Engineer: What surface of the target does this binder cover?

Analyst: It covers a hydrophobic patch with acidic residues along its edge, on large ribosomal subunit protein uL23 from the Asgard group.

Engineer: Here is the target sequence: MRDPNLIVLGPVVTEASLDAVDNENKLTFFVARDANKNTIKWAVETLYDVVVEKVNTLILPDGRKKAFVRLAPEYSAADVATQLGIF

And here is the starting minibinder, 92 residues long: SEFERRVEKVERKVRKLMKRKGVEDEEFIRLILKLVRLFLKYSSKVKDEKELRKRLEMRDNFLRNLIREKDPEDADEITDKIMEYIREFLSQ

The predicted pose of the binder on its target:
Amino acid sequence: MRDPNLIVLGPVVTEASLDAVDNENKLTFFVARDANKNTIKWAVETLYDVVVEKVNTLILPDGRKKAFVRLAPEYSAADVATQLGIF
Amino acid sequence: SEFERRVEKVERKVRKLMKRKGVEDEEFIRLILKLVRLFLKYSSKVKDEKELRKRLEMRDNFLRNLIREKDPEDADEITDKIMEYIREFLSQ
């Protein structure tokens, strides 16, 4: 496994991604293009000491990869967002 | 509620400030307002002065970098004023 900081590149900060934190317990990140969902789950869990319930990904037209990471109910995406300085 | 009323007052001040400084991108203004609202919501209960100071520094850095990318001319002045409004809110 690579350094998780090389997998999770930074938060996506938009009105929609901020809403998803409160409404869906979901964080949105830019991630390494070659990272699969299992690698992303591992990296997020390692970086933030959480359990990830589900990862969805998509590739943007500019080639960047976004990951939508829903945390297990026992964990708060808002707490992670606070840790990131977004909240 | 009183909390919501106080938050809305800060949002109006921030919107007025940004418009006065020539920020015209409404989507960007709404993003900044949402970031301010969420910070006030999640940091208003923090009683540990060291933790609050850390959160305020992170918020300052985050907003400053974001606003500099969008409109660098007045970014520092806009950020300083927003942080003043935030600190005033939290001191009450």
């Amino acid at each position: 496994m690579r350094d998780p900081n090389l997998i999770v590149l930074g938060p996506v900060v938009t009105e929609a991604s901020l809403d998803a934190v409160d409404n869906e317990n979901k964080l949105t990140f830019f991630v390494a293009r070659d990272a699969n969902k299992n690698t992303i789950k591992w990296a997020v869990e390692t970086l933030y000491d959480v359990v990830v319930e589900k990862v969805n990904t998509l590739i943007l037209p500019d080639g960047r990869k976004k990951a939508f990471v829903r945390l297990a109910p026992e964990y708060s995406a808002a707490d992670v967002a606070t840790q990131l300085g977004i909240f | 509620s009183e909390f919501e009323r106080r938050v809305e007052k800060v949002e109006r001040k921030v919107r007025k400030l940004m418009k006065r400084k020539g920020v015209e991108d409404e989507e960007f203004i709404r993003l900044i307002l949402k970031l301010v609202r969420l910070f006030l919501k999640y940091s208003s209960k923090v009683k540990d002065e060291k933790e609050l100071r850390k959160r305020l520094e992170m918020r300052d850095n985050f907003l400053r970098n974001l606003i500099r990318e969008k409109d660098p001319e007045d970014a520092d002045e806009i950020t300083d004023k927003i942080m003043e409004y935030i600190r005033e809110f939290l001191s009450q």

How do they meet?

Analyst: The binder's second and third helices lie against target Val13, Leu18, Ile86 and Phe87. Binder Arg30, Lys34 and Lys41 form salt bridges with target Glu15, Asp19 and Asp22, respectively. All structures and outcomes here are computed, not measured.

Engineer: Does Arg59Asp, in helix 3, disrupt association with the target?

Analyst: No, predicted association is about the same, and the starting design remains the current lead. Arginine hydrogen-bonds to the backbone of target Gly85, Ile86 and Phe87, while aspartate only grazes Phe87. Those bonds seem dispensable in this setting.

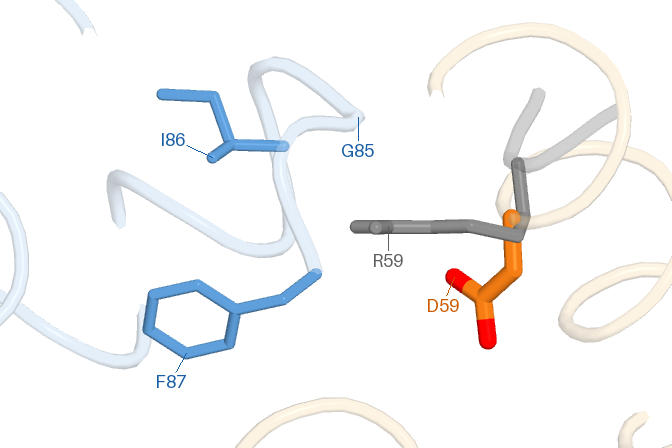
Arg59Asp is shown with the old side chain in gray, the new one in orange, and target Gly85, Ile86 and Phe87 in blue. Dashes in these pictures mark polar contacts in a single prediction; the text follows the consensus of the predictions, so the two can differ.

Engineer: Does Phe39Met, in helix 2, cost us any binding?

Analyst: No, it gains predicted binding and becomes the current lead. Both side chains rest against target Phe87, and binder Arg59 loses its bonds to target Gly85 and Ile86, so the contacts don't explain the gain. Flexible methionine may simply fit better.

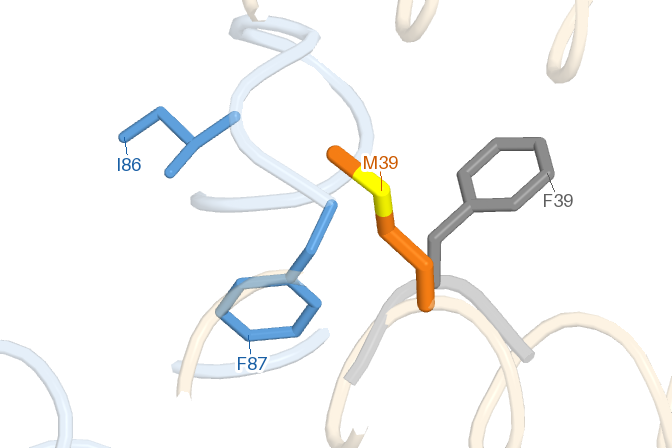
Phe39Met is shown beside target Ile86 and Phe87.

Engineer: Does Leu38Glu + Ser43Leu + Met58Lys + Arg59Phe give the target a stronger partner than the current lead?

Analyst: No, a far weaker one is predicted. In helix 2, Glu38 loses leucine's contact with target Leu18 and brings a negative charge near Asp22, while position 43 makes no steady contact either way. Binder Lys58 trades packing on target Gly85 for a bond to the Gln83 backbone, and position 59 shifts from target Phe87 to Ile86. Binder Tyr42 also loses its original contacts. Charge repulsion is a plausible cause, but it isn't isolated.

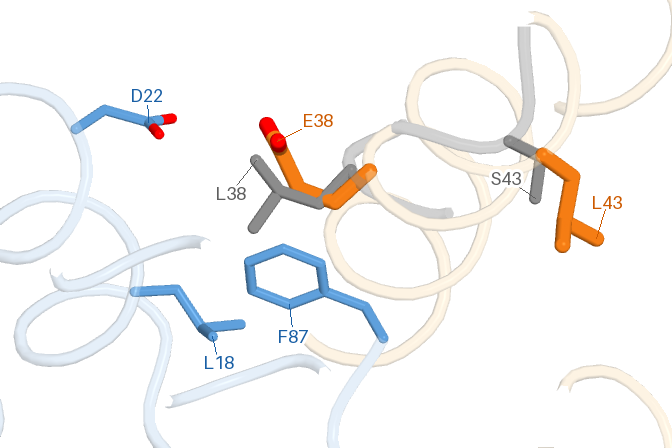
Leu38Glu and Ser43Leu are shown with target Leu18, Asp22 and Phe87.

Engineer: Does Glu11Leu + Met39Leu disrupt association?

Analyst: Yes, modelled association weakens. Binder position 11, in helix 1, has no steady target contact before or after. Leu39 scarcely reaches target Phe87, suggesting that branched leucine fills this spot less well than methionine, though Glu11Leu could contribute.

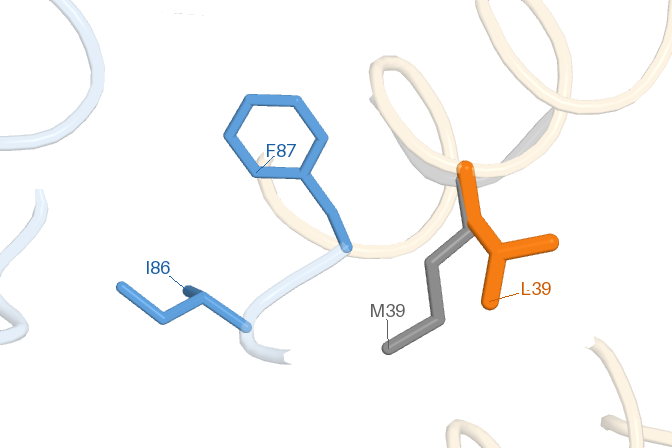
Met39Leu is shown near target Ile86 and Phe87.

Engineer: Does Tyr42Glu + Phe62Asn cost us anything?

Analyst: Yes, predicted binding drops. In helix 2, Glu42 still touches target Ala78 and Phe87, but loses tyrosine's hydrogen bond to Asp22 and sits near the like charge of Asp79. In helix 3, Asn62 bonds to the target's Gly85 backbone, giving up phenylalanine's packing against Val13 and Ile86. Either change could hurt.

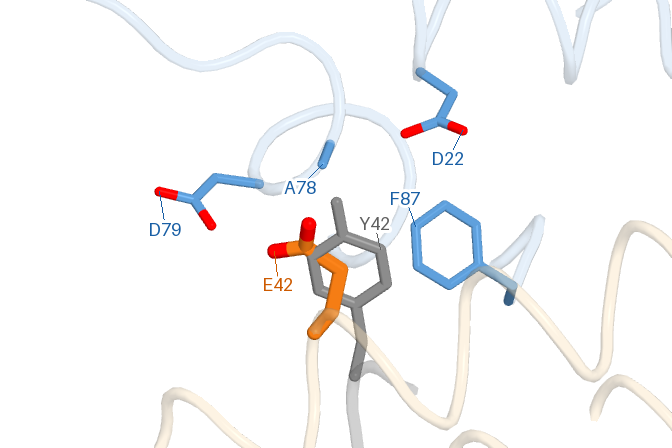
Tyr42Glu is shown among target Asp22, Ala78, Asp79 and Phe87.

Engineer: Could you check whether Leu31Phe + Leu38Gly + Tyr42Leu + Phe62Tyr makes a stronger partner?

Analyst: It makes a far weaker one in the prediction, with no reliable placement on the target. In the current lead, these positions cover target residues including Val13, Leu18, Ile86 and Phe87. Glycine removes a packing side chain and may destabilize helix 2, and leucine cannot make tyrosine's hydrogen bond, but the blame can't be apportioned.

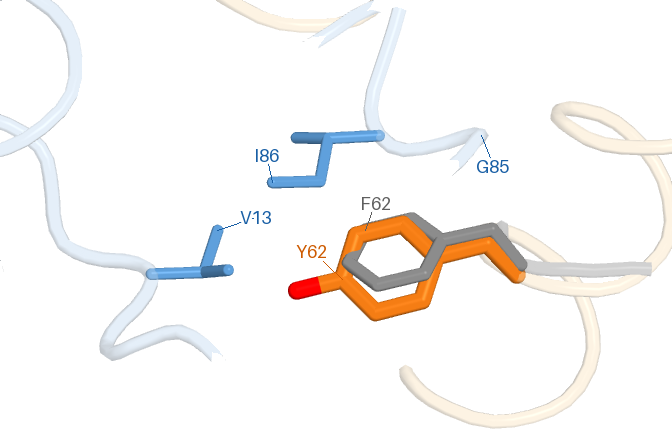
Phe62Tyr is laid onto the earlier design's pose beside target Val13, Gly85 and Ile86.

Engineer: Does Glu11Leu + Met39Phe + Lys54Glu + Lys70Glu disrupt association?

Analyst: Yes, association is predicted to suffer. Binder positions 11, 54 and 70 have no steady target contact in either form, and Phe39 touches target Phe87 as methionine does. Binder Leu35 loses target Ile86, and binder Arg59 moves from Phe87 to Ile86. Undoing the earlier methionine gain probably matters, as may adding negative charge opposite an acidic site.

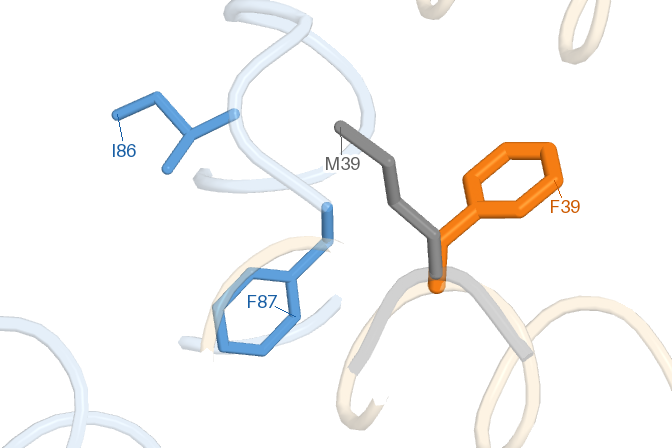
Met39Phe is shown with target Ile86 and Phe87.

Engineer: Does Leu35Met + Tyr42Ile, both in helix 2, cost us binding?

Analyst: Yes, the predicted loss is large, and no trustworthy bound arrangement emerges. In the current lead, Leu35 sits against target Val13, Leu18 and Ile86, while Tyr42 bonds to Asp22 and touches Ala78 and Phe87. Isoleucine lacks both the ring and the hydroxyl, though this pair alone can't show which substitution is responsible.

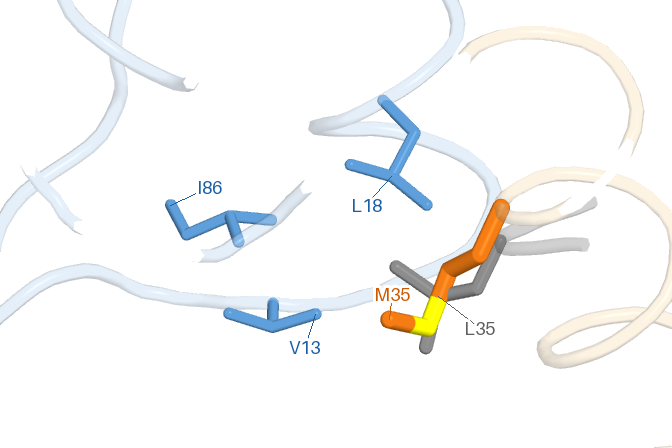
Leu35Met is shown with target Val13, Leu18 and Ile86.

Engineer: Does Tyr42Ala alone give the target a stronger partner?

Analyst: No, a far weaker one is predicted. Alanine still touches target Phe87, but loses Ala78 and the hydrogen bond to Asp22. This isolates binder Tyr42 as important, probably because it serves both the hydrophobic patch and its acidic edge.

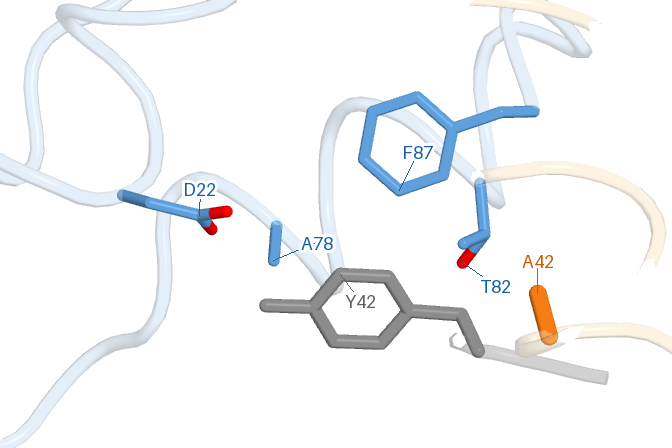
Tyr42Ala is shown with target Asp22, Ala78, Thr82 and Phe87.

Engineer: Does Leu38Tyr + Arg59Asn disrupt association?

Analyst: No, predicted association improves, and both join Met39 in the current lead. Tyr38 keeps leucine's contacts with target Leu18 and Phe87 and also reaches Asp22. Asn59 stays against target Phe87, with its hydrogen bond going to the Gly85 backbone instead. Binder Leu31, Tyr42 and Phe62 pick up target Glu15, Thr82 and Pro11, respectively. The broader packing may explain the gain, which belongs to the pair.

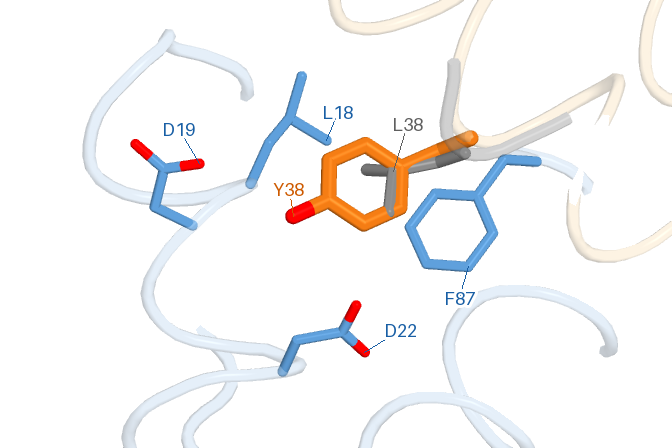
Leu38Tyr is shown beside target Leu18, Asp19, Asp22 and Phe87.

Engineer: Does Leu31Tyr + Arg55Lys cost us anything?

Analyst: Yes, a great deal of predicted binding. In helix 2, Tyr31 keeps target Val13 and Thr14, swaps Glu15 for Leu18 and bonds to the Val13 backbone. In helix 3, Lys55 keeps target Thr82 and adds a bond to the Phe87 backbone. Binder Tyr42 and Phe62 lose their newly gained contacts. Perhaps the bulkier ring shifts the binder, but the contacts don't explain so large a loss.

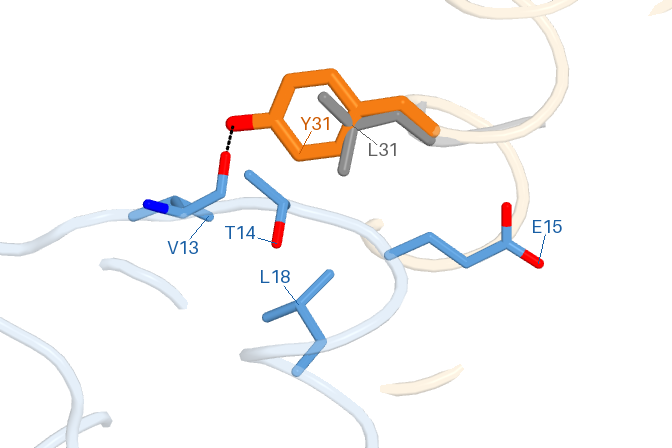
Leu31Tyr is shown with target Val13, Thr14, Glu15 and Leu18.

Engineer: Does Leu35Met by itself make a stronger partner?

Analyst: No, a roughly equivalent one is predicted, so the current lead stands. Methionine keeps target Leu18 and Ile86 and adds Val13, while binder Leu31 and Tyr42 lose target Glu15 and Thr82. This tolerance points to Tyr42Ile as the likelier problem in the earlier pair.

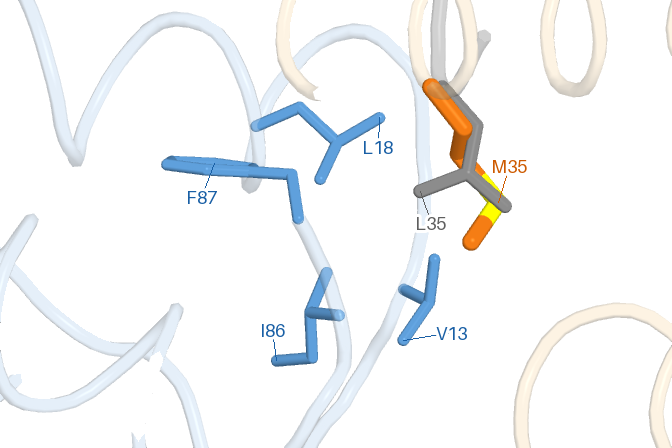
Leu35Met is shown among target Val13, Leu18, Ile86 and Phe87.

Engineer: Does Met58Tyr, in helix 3, disrupt association?

Analyst: Yes, computed association weakens. Methionine lies against target Gly85, whereas tyrosine only brushes Thr82 and Gly85. Binder Leu31 and Phe62 also lose target Glu15 and Pro11. A rigid ring may settle less easily against this loop.

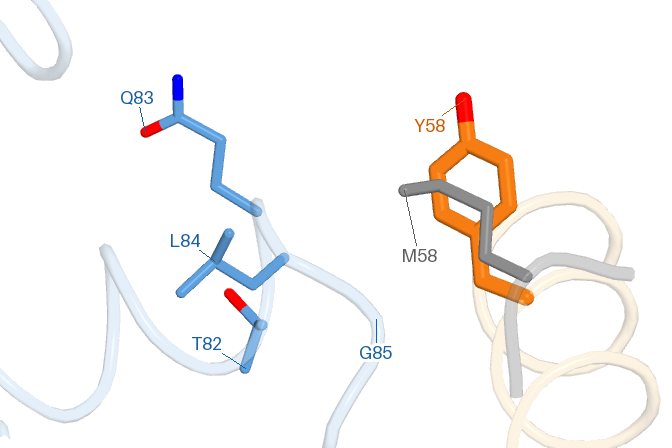
Met58Tyr is shown beside target Thr82, Gln83, Leu84 and Gly85.

Engineer: Does Leu35Met + Tyr38Met + Arg55Gln + Leu66Phe cost us binding?

Analyst: No, it gains predicted binding, and all four enter the current lead. In helix 3, Phe66 reaches target Val13 where leucine has no steady contact, and Gln55 replaces packing on Thr82 with a bond to its backbone. Binder Met35 moves from target Leu18 and Ile86 to Val13. Binder Met38 keeps target Leu18 and Phe87 but drops Asp22, and binder Met58 loses target Gly85. Fuller burial of Val13 may help, though no single substitution can take the credit.

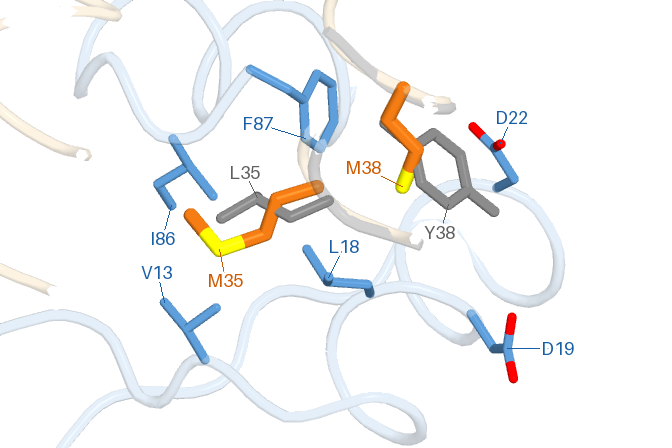
Tyr38Met and Leu35Met are shown with target Val13, Leu18, Asp19, Asp22, Ile86 and Phe87.

Engineer: Could you check whether Asn59Glu gives the target a stronger partner?

Analyst: It gives a weaker one in the prediction. Glutamate still touches target Phe87 but loses asparagine's bonds to the Gly85 and Phe87 backbone. Binder Met38 also loses target Leu18, and Gln55 its bond to Thr82. Since aspartate here is neutral in the starting design, charge alone is an unlikely explanation; length or the changed surroundings may matter.

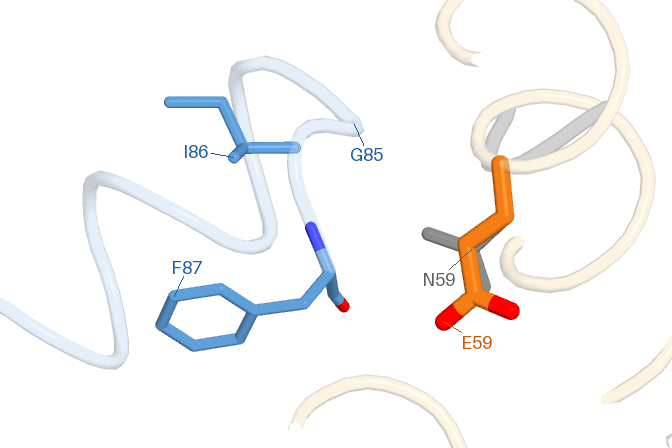
Asn59Glu is shown near target Gly85, Ile86 and Phe87.

Engineer: Does Leu31Asp + Lys34Glu, both in helix 2, disrupt association?

Analyst: Yes, predicted association falls sharply, and the binder can't be placed with confidence. In the current lead, Leu31 covers target Val13, Thr14 and Glu15, while Lys34 lies along Glu15 and Leu18 and forms a salt bridge with Asp19. Two acids here probably sacrifice packing and turn attraction into repulsion.

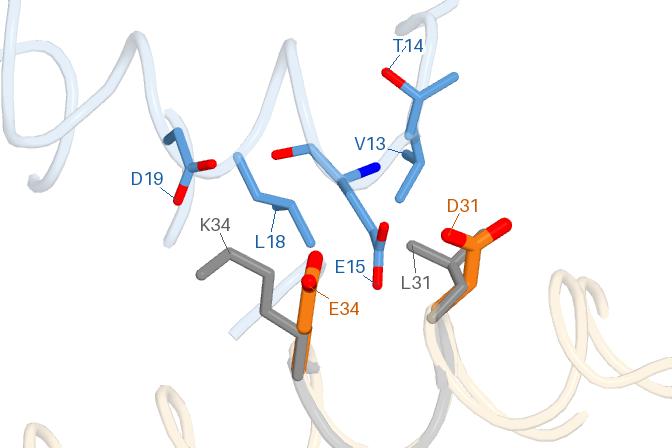
Lys34Glu and Leu31Asp are laid onto the earlier design's pose with target Val13, Thr14, Glu15, Leu18 and Asp19.

Engineer: Which design comes out best overall?

Analyst: The one carrying Leu35Met + Leu38Met + Phe39Met + Arg55Gln + Arg59Asn + Leu66Phe. It is predicted to bind far better than the start, with a confidently modelled interface.

Its sequence is: SEFERRVEKVERKVRKLMKRKGVEDEEFIRLILKMVRMMLKYSSKVKDEKELRKQLEMNDNFLRNFIREKDPEDADEITDKIMEYIREFLSQ

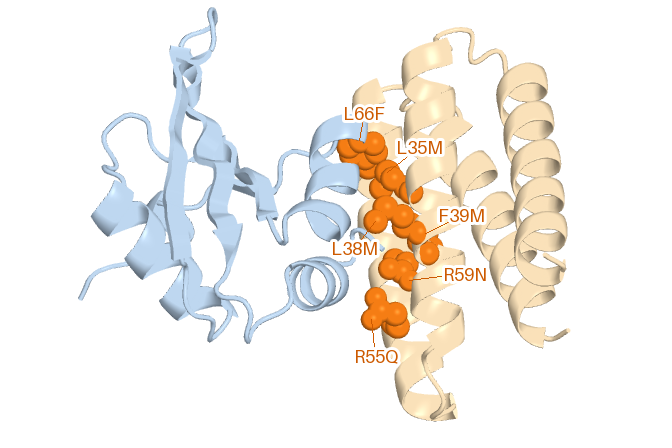
The final complex is shown with the target in pale blue, the binder in pale orange and the side chains that differ from the start as orange spheres.

Engineer: So what does this target want from a binder?

Analyst: The predictions favor a hydrophobic center with positive charges beside it. On binder helix 2, that means leucine at 31, leucine or methionine at 35, a sizeable uncharged residue at 38 over target Leu18 and Phe87, and methionine at 39. Binder Tyr42 has the clearest support, as every variant replacing it fares worse. Binder Arg30, Lys34 and Lys41 match the acidic edge, though none is tested alone.

On helix 3, the favored design puts Phe62 and Phe66 against target Val13, and uses the amides of Gln55 and Asn59 to bond to the target's backbone. The evidence for these comes mostly from combined substitutions.

The predictions argue against acids at binder positions 31, 34, 38 and 42 and larger rings at 31, all seen only in combinations, and against tyrosine at 58 or glutamate at 59, each seen alone. They appear to favor side chains that fit without disturbing their neighbors' packing over those that merely add hydrogen bonds.